# A nanobody interface with a putative transcriptional regulator from Idiomarinaceae

The starting design was a nanobody that lay against a mostly helical surface of a putative transcriptional regulator from Idiomarinaceae. Structures and outcomes alike are computational predictions, and the estimated effects on binding have not been measured experimentally.

Target sequence: MQNAISICKAFGDETRMQIMLMLFSAEELCVCELTAALDLSQPKISRHINILRGANLVESERRGQWMFYRIASSAPAWVDALLQSEQTQFGPALMRANERLSGMASRPSCC

Starting nanobody: QVQLQESGGGLVQAGGSLRLSCAASGTDVSRTLTGWYRQAPGKERELVAGIFRRGGTFYADSVKGRFTISRDNAKNTVYLQMNSLKPEDTAVYYCAVFETSFSSRGPGYSYWGQGTQVTVSS

Predicted complex (target, then binder):
């Protein structure tokens, strides 16, 4: 049985919702990209990522010196539907986040 | 090379309608985040509307109910239908595309059109 209460509790924070929506649109990002996009401190982003990982919503992959994050492949299908629905409500904030992301002088290489 | 070309601007009386087009080449609008922005003289550029890769749309409060963003993937074009236009809508309108997916070949970039003037007279 899927633990929807744990997942909903992990989504019960504006920053964690924005992280999930950024990963939903960009497929994968590192912490420095998320800090730039959301204009928040790295410790704050890392703390929220750890909460999302603990809820099995986010998975990580190390590539060289960088850790990349994506929505977990094990996440239930209704999480995808929730994120699709929430893009409209968070649209202006997500657009601003993508503006910041596109303005980074250097983004980590995935290879 | 990514290029965006806006069209459809012009002079229109208050209450009228215009449809802006943003034709893209060098990128696939069905796989990007696209936004319409506007900048009036003496003001900061502001977001007007956007459409996500999966089709979700959003609008600034000042245009909600009057403007509609849409996308034609076959024509690689994003539209902004502007109805019930007001003098306050007078601005240069820009489309922007954000390539936000994986960056194994480099960073995600924003691309901008040259802008199209919309003038709403009373």
């Amino acid at each position: 049985m899927q633990n929807a209460i744990s997942i909903c509790k992990a989504f019960g924070d504006e920053t964690r919702m924005q992280i999930m929506l950024m990963l939903f649109s960009a497929e994968e990002l590192c912490v420095c990209e998320l800090t730039a996009a959301l204009d928040l401190s790295q410790p704050k982003i890392s703390r929220h990522i750890n909460i999302l990982r603990g809820a099995n919503l986010v998975e990580s992959e190390r590539r060289g010196q960088w850790m990349f994050y994506r929505i977990a492949s094990s996440a239930p299908a209704w999480v995808d539907a929730l994120l699709q629905s929430e893009q409209t409500q968070f649209g202006p904030a997500l657009m601003r986040a993508n503006e910041r992301l596109s303005g980074m002088a250097s983004r980590p290489s995935c290879c | 090379q990514v290029q965006l070309q806006e069209s459809g601007g012009g002079l229109v009386q208050a209450g009228g309608s215009l449809r802006l087009s943003c034709a893209a080449s060098g990128t696939d609008v069905s796989r990007t985040l696209t936004g319409w922005y506007r900048q009036a003289p003496g003001k900061e550029r502001e977001l007007v509307a956007g459409i996500f890769r999966r089709g979700g749309t959003f609008y600034a409060d000042s245009v909600k109910g009057r403007f509609t963003i849409s996308r034609d993937n076959a024509k690689n074009t994003v539209y902004l239908q502007m109805n019930s236009l007001k003098p306050e809508d007078t601005a240069v309108y820009y489309c922007a595309v954000f390539e936000t997916s994986f960056s194994s070949r480099g960073p995600g970039y924003s691309y901008w059109g040259q802008g199209t003037q919309v003038t709403v007279s009373s």

Residues are numbered sequentially along each chain, without an antibody numbering scheme. The binder's Leu33 (CDR1), Tyr37 and Leu47 (framework), Phe58 (CDR2) and Phe98 (CDR3) surrounded target Met95, and Tyr37 also hydrogen-bonded to target Glu99. In CDR2, Phe52 rested against target Gln87, Gly91 and Leu94, while Arg54 lay on target Phe24 and formed a salt bridge with Asp80. Each trial made substitutions in the best design so far, called the parent, and was compared with it.

## CDR3 and the central contact face

The first trial, Glu99→Ser + Phe102→Asp + Ser104→Pro + Ser110→Arg, left the modelled interaction about as strong as before. The binder's Arg110 formed a salt bridge with target Glu99, while its positions 99 and 102 gave up faint contacts and 104 stayed clear of the target. The added charge pair brought no net gain in this combination, and the parent was retained.

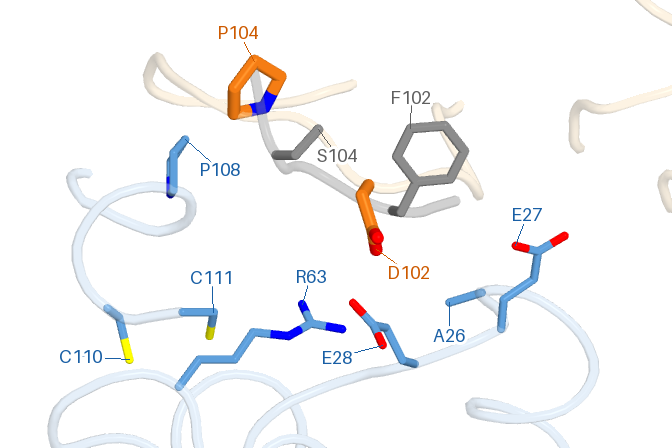
Phe102→Asp and Ser104→Pro near target Ala26, Glu27 and Glu28, with old side chains in gray, new ones in orange and target residues in blue. Dashes in these pictures mark polar contacts in a single prediction; some don't hold up in repeat predictions, and the text doesn't count them.

Gly35→Ala + Phe58→Arg + Phe102→Glu + Gly108→Thr made the modelled interaction far weaker, and no reliable binding arrangement emerged. In the parent, Phe58 had covered target Gly91, Pro92 and Met95, and Gly35 had lain at the edge of Met95. A charged arginine would be poorly suited to that nonpolar patch, although the loss cannot be assigned to any one substitution.

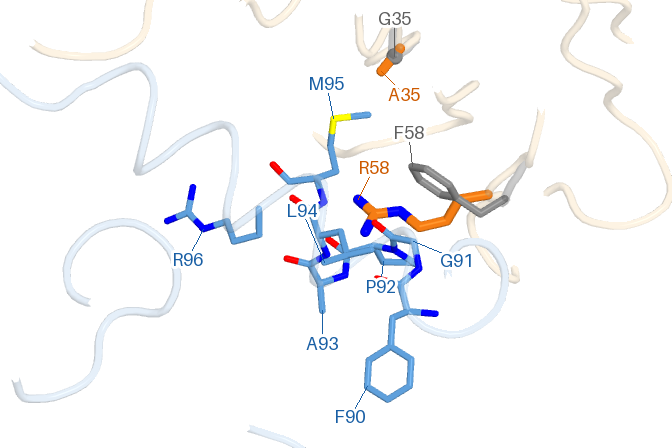
Phe58→Arg and Gly35→Ala, laid onto the parent's pose, near target Gly91, Pro92 and Met95.

With Arg54→Lys + Gly56→Arg + Ser101→Asn + Ser103→Ala, predicted strength was essentially unchanged. Lys54 only grazed target Phe24 and Asp80, losing the salt bridge. Arg56, however, lay along target Gln84, Gln87 and Thr88 and hydrogen-bonded to the Gln84 backbone, and binder Ser110 gained a bond to target Ser102. These gains may have offset the loss. Neither substituted CDR3 residue made lasting contact.

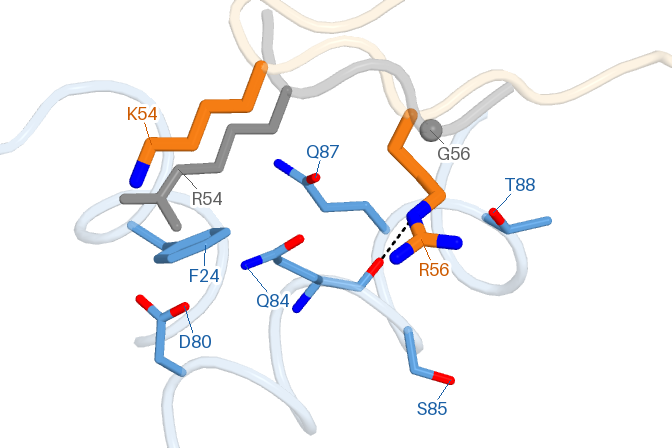
Arg54→Lys and Gly56→Arg beside target Phe24, Asp80, Gln84, Gln87 and Thr88.

Gly50→Arg alone greatly weakened the modelled interaction. The CDR2 glycine had made marginal contact with target Met95, and the variant could not be placed on the target with any certainty. The lack of a side chain probably leaves room for the methionine, whereas arginine would bring bulk and charge into a crowded nonpolar site.

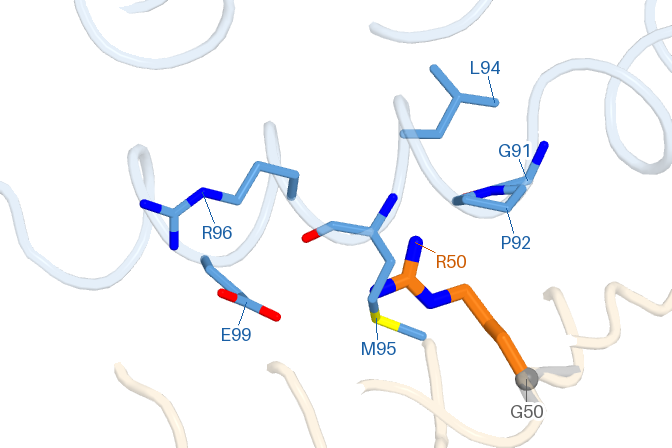
Gly50→Arg, laid onto the parent's pose, near target Leu94 and Met95.

Ser103→His had no clear effect on the modelled interaction. The serine had been free of the target, and the histidine merely brushed target Glu27, while binder Phe102 picked up contact with target Cys110. This part of CDR3 appeared too peripheral for such contacts to matter, and the starting design remained the parent.

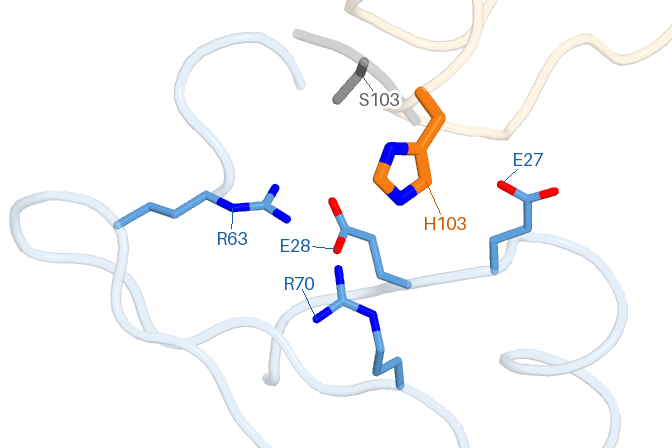
Ser103→His near target Glu27 and Glu28, with the old binder laid onto the new pose.

## CDR2 and the target helices

Arg53→Asn strengthened the modelled interaction and was carried forward. The arginine had only skirted target Phe24 and Glu27. Asparagine settled against target Ser25 and hydrogen-bonded to its backbone, and the neighbouring binder Arg54 gained a bond to the backbone of Phe24. A short amide evidently suited this site better than a long, flexible cation, probably because it could meet the main chain at close range.

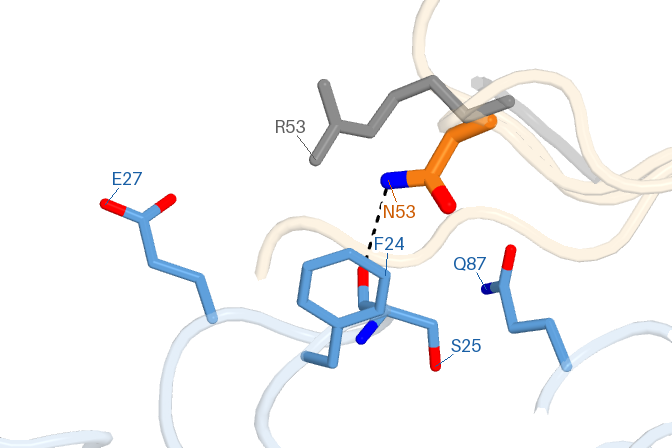
Arg53→Asn beside target Phe24, Ser25 and Glu27.

After Phe52→Leu, the modelled interaction held roughly level, and the parent was kept. Leucine maintained contact with target Gln87 but lost the ring's contacts with Gly91 and Leu94, while binder Asn53 gained a further hydrogen bond to target Ser25. A smaller hydrophobic side chain thus seemed adequate here.

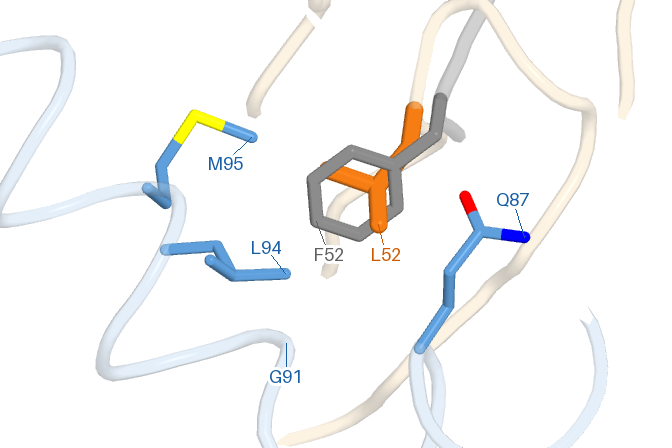
Phe52→Leu beside target Gln87, Gly91 and Leu94.

Phe58→Trp gave a weaker modelled interaction. Tryptophan still covered target Gly91 and Pro92 but no longer engaged Met95, which binder Phe52 now contacted. Binder Tyr37 also lost its hydrogen bond and packing with target Glu99. The larger ring may have altered how the nanobody was seated, so that extra hydrophobic surface came at the expense of fit.

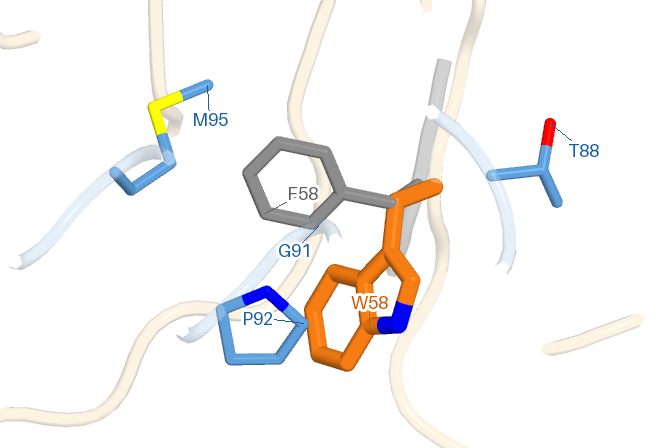
Phe58→Trp beside target Thr88, Gly91, Pro92 and Met95.

## The loops around the central patch

Thr100→Ile made little difference to predicted strength. In the parent, this CDR3 threonine lay against target Ser25 and hydrogen-bonded to its backbone. Isoleucine, similarly branched but lacking a hydroxyl, kept the packing and also reached target Asn98. The added nonpolar contact may have compensated for the missing bond.

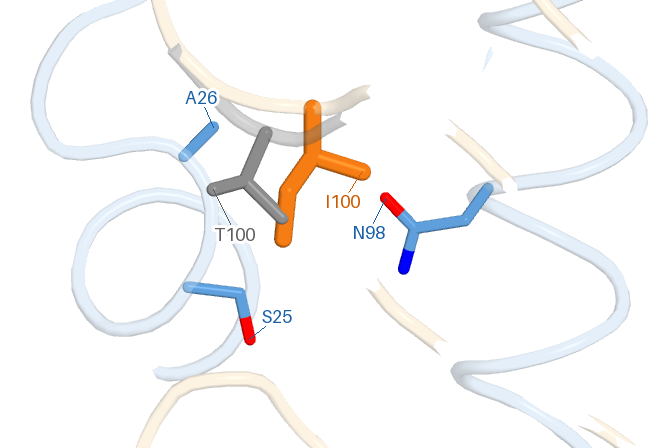
Thr100→Ile among target Ser25, Ala26 and Asn98.

With Gly35→Leu + Ser101→Ala + Ser103→Gly + Gly108→Leu, the modelled interaction was much weaker. The nanobody shifted, and new contacts appeared, including backbone bonds from Ala101 to target Asn98 and Arg107 and packing of Leu108 against target Ser102. At the centre, however, Leu35 made no lasting contact, binder Leu33 lost target Asn98, and Tyr37 lost target Glu99. Bulk at position 35 may have displaced the binding face, though it was not tested alone.

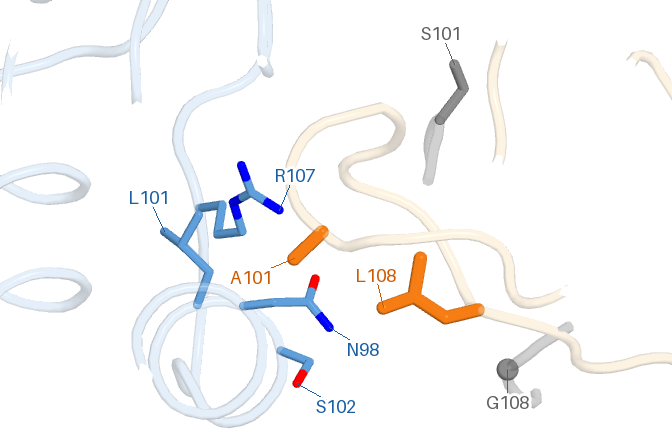
Ser101→Ala and Gly108→Leu near target Asn98, Leu101, Ser102 and Arg107, with the old binder laid onto the new pose.

Thr57→Glu was neutral for the modelled interaction. Both residues hydrogen-bonded to target Thr88 through the binder's main chain. Such a bond need not depend on the side chain, which probably explains why this CDR2 position accepted a negative charge.

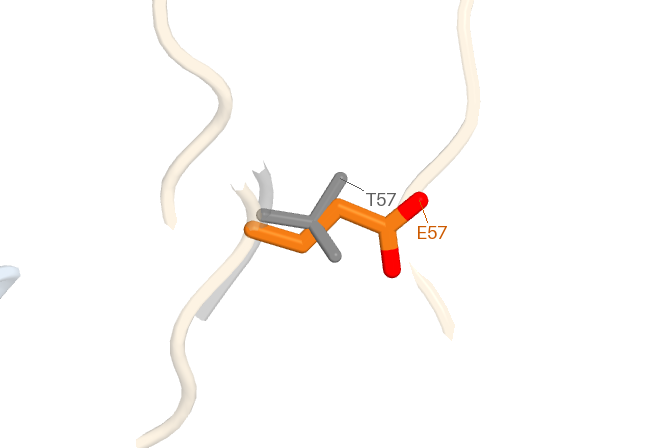
Thr57→Glu, with no target residue close enough to be drawn.

Asn53→Gln + Phe98→Lys + Ser101→His + Gly106→Trp sharply weakened the modelled interaction, leaving no dependable model of the complex. The set lengthened the amide that had bonded to target Ser25 and replaced the ring against target Met95 and Glu99 with a charged chain. Either could have been costly, as could the added bulk at two CDR3 positions that had made little or no contact.

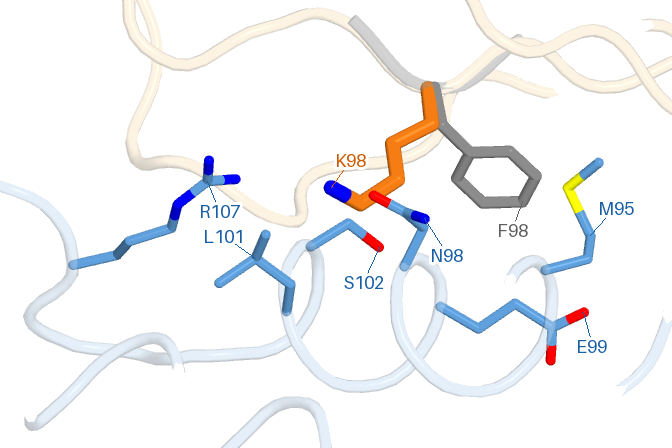
Phe98→Lys, laid onto the parent's pose, near target Met95, Asn98 and Glu99.

After Ser110→Leu, predicted strength stayed about the same. Like the serine, leucine made only glancing contact with target Ser102, and binder Tyr37 lost its packing against target Glu99. The larger side chain apparently found no nonpolar surface to bury.

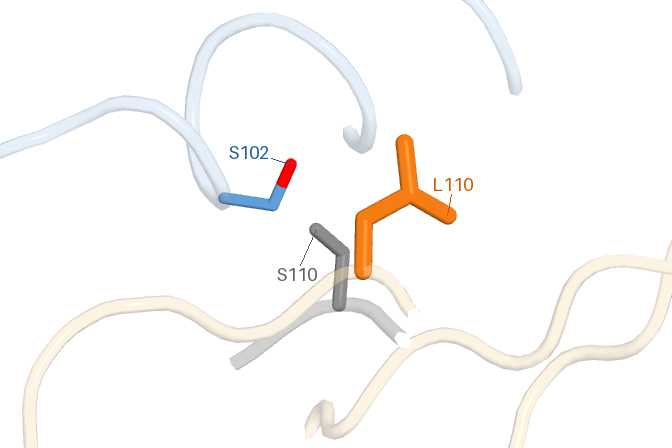
Ser110→Leu near target Ser102.

Phe102→Ile + Ser103→Pro + Pro107→Arg + Tyr109→Leu likewise left the modelled interaction steady. Ile102 brushed target Glu27 and Glu28, Pro103 remained clear, and the binder's Arg107 and Leu109 lightly met target Arg107 and Ser102, respectively. Binder Arg105 gained contact with target Cys110. Loose contacts had largely been exchanged for other loose contacts, and the Asn53 design remained the parent.

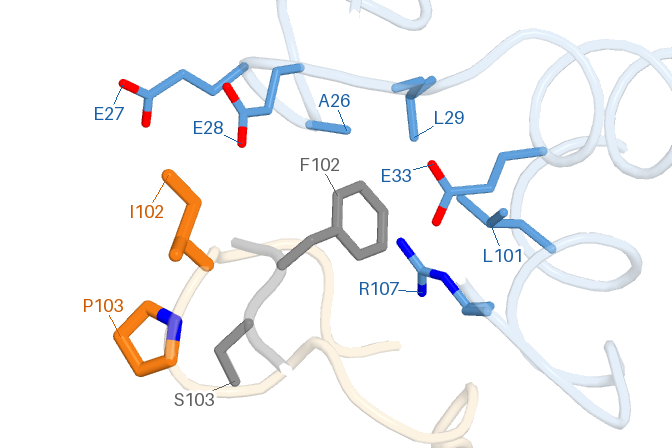
Phe102→Ile and Ser103→Pro near target Ala26, Glu27, Glu28 and Arg107.

## The Phe24 site and the CDR3 flank

Arg54→Gly weakened the modelled interaction. The arginine had lain against target Phe24, hydrogen-bonded to its backbone and used its own main chain to bond to target Gln84. Glycine retained only a faint contact with Gln84, and new packing of binder Leu47 against target Pro92 did not make up the difference. The long side chain probably helps anchor this end of CDR2.

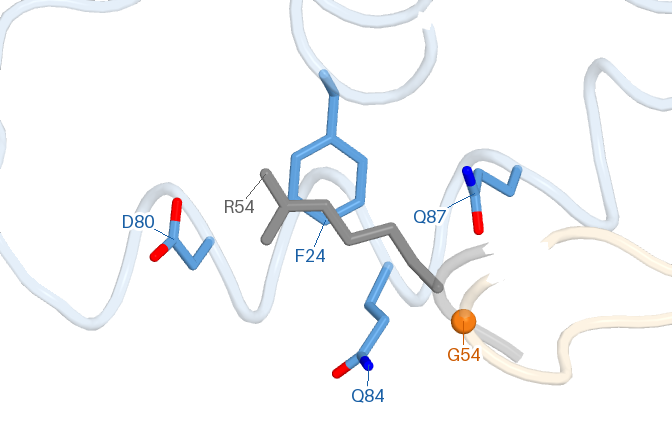
Arg54→Gly beside target Phe24, Asp80, Gln84 and Gln87.

Arg54→Asn + Phe58→Leu + Thr100→Ile + Ser103→Pro brought a large fall in predicted strength. Asn54 scarcely reached target Phe24, Leu58 lost target Pro92, and binder Phe52 lost target Gly91. Backbone bonds from Ile100 to target Arg107 and from binder Tyr109 to target Ser102 did not compensate. Since Ile100 and Pro103 had each appeared in neutral trials, the CDR2 substitutions were the likelier cause.

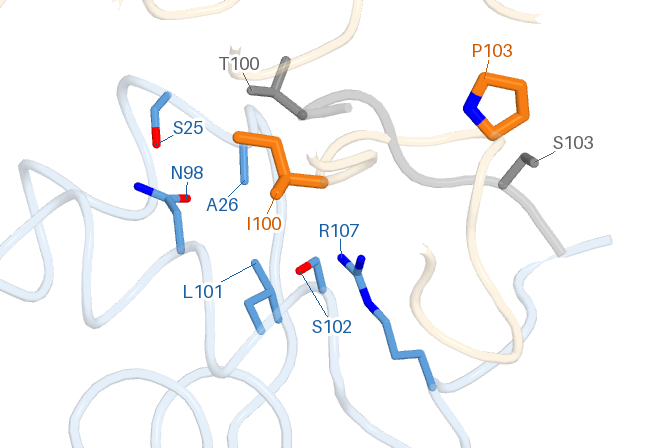
Thr100→Ile and Ser103→Pro near target Ser25, Asn98 and Arg107.

Leu33→Arg + Arg54→Tyr + Phe98→Leu + Ser103→Asp also made the modelled interaction far weaker, and its binding geometry could not be established. Leu33 and Phe98 had both bordered target Met95, and Arg54 had engaged target Phe24. Placing a charge beside the methionine while altering two other contact residues may have disrupted too much at once, but the separate effects are unknown.

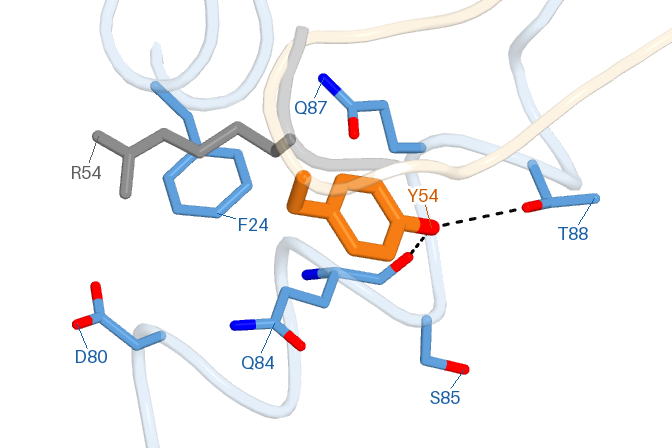
Arg54→Tyr near target Phe24, Asp80 and Gln84.

With Gly56→Ala + Phe98→His + Pro107→Arg + Gly108→Phe, the modelled interaction became stronger, and this variant became the parent. Ala56 rested against target Gln87, and His98 preserved the contacts with target Met95 and Glu99. Binder Arg107 hydrogen-bonded to the backbone of target Ser102, while Phe108 reached target Leu29, Glu33 and Leu101. Binder Ser110 also bonded to target Ser102, although Thr100 lost its bond to target Ser25.

An aromatic ring against two leucines is a plausible source of the gain, but no substitution was isolated. Pro107→Arg had already appeared in a neutral set, so any benefit from it may depend on its neighbours.

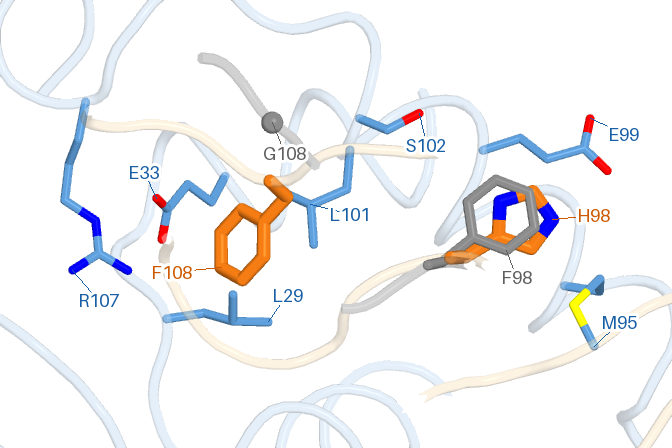
Phe98→His and Gly108→Phe among target Leu29, Glu33, Met95, Glu99 and Leu101.

His98→Phe + Thr100→Ile + Phe102→Tyr + Gly106→Glu produced no appreciable change in the modelled interaction and was not carried forward. Phe98 added contact with target Asn98, Ile100 stayed against target Ser25, and the Tyr102 hydroxyl offered a new hydrogen bond to target Arg107. Glu106 kept the main-chain bond that glycine had made to that same arginine. The result suggested that histidine at position 98 was not essential to the preceding gain.

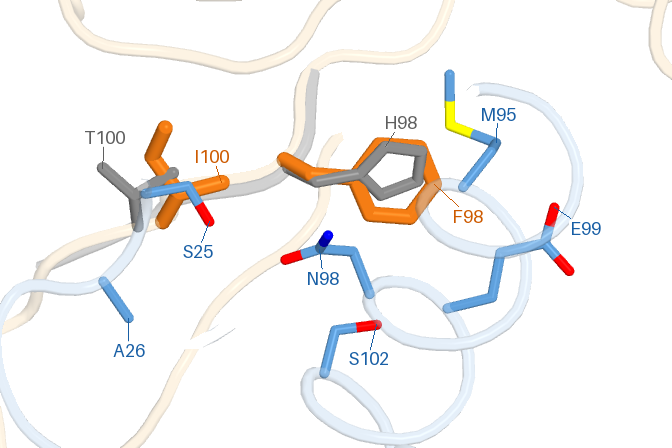
His98→Phe and Thr100→Ile near target Ser25, Met95, Asn98 and Glu99.

## The interface as a whole

The best design carried Arg53→Asn + Gly56→Ala + Phe98→His + Pro107→Arg + Gly108→Phe. Its modelled interaction was stronger than that of the starting design, and its interface was predicted with confidence.

Final nanobody: QVQLQESGGGLVQAGGSLRLSCAASGTDVSRTLTGWYRQAPGKERELVAGIFNRGATFYADSVKGRFTISRDNAKNTVYLQMNSLKPEDTAVYYCAVHETSFSSRGRFYSYWGQGTQVTVSS

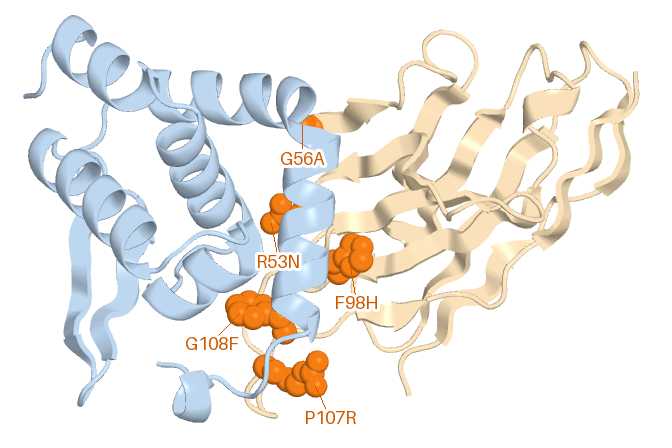
The final complex, with the target in pale blue, the binder in pale orange and side chains that differ from the start as orange spheres.

The predictions favor a close, largely nonpolar fit around target Met95, supplied by binder Leu33, Tyr37, Leu47, Phe58 and a phenylalanine or histidine at 98, with Tyr37 bonded to target Glu99. Phenylalanine suited position 58 better than tryptophan, whereas position 52 accepted leucine. Glycine is the safest choice at 35 and 50. Arginine at 50 is best avoided, and charges at 33, 58 or 98 appeared only in much weaker modelled complexes, though always alongside other substitutions.

Around this centre, the predictions favor asparagine at binder position 53 for the backbone of target Ser25, and a long basic residue at 54, preferably arginine, for target Phe24 and Asp80. On the CDR3 flank, they favor the combination that included Phe108 against target Leu29 and Leu101 and binder Arg107 at the backbone of target Ser102. Binder positions 57, 100, 102, 103 and 110 tolerated varied side chains, and new contacts there offered little predicted benefit, so they should not be sought at the cost of the fit around target Met95 and Phe24.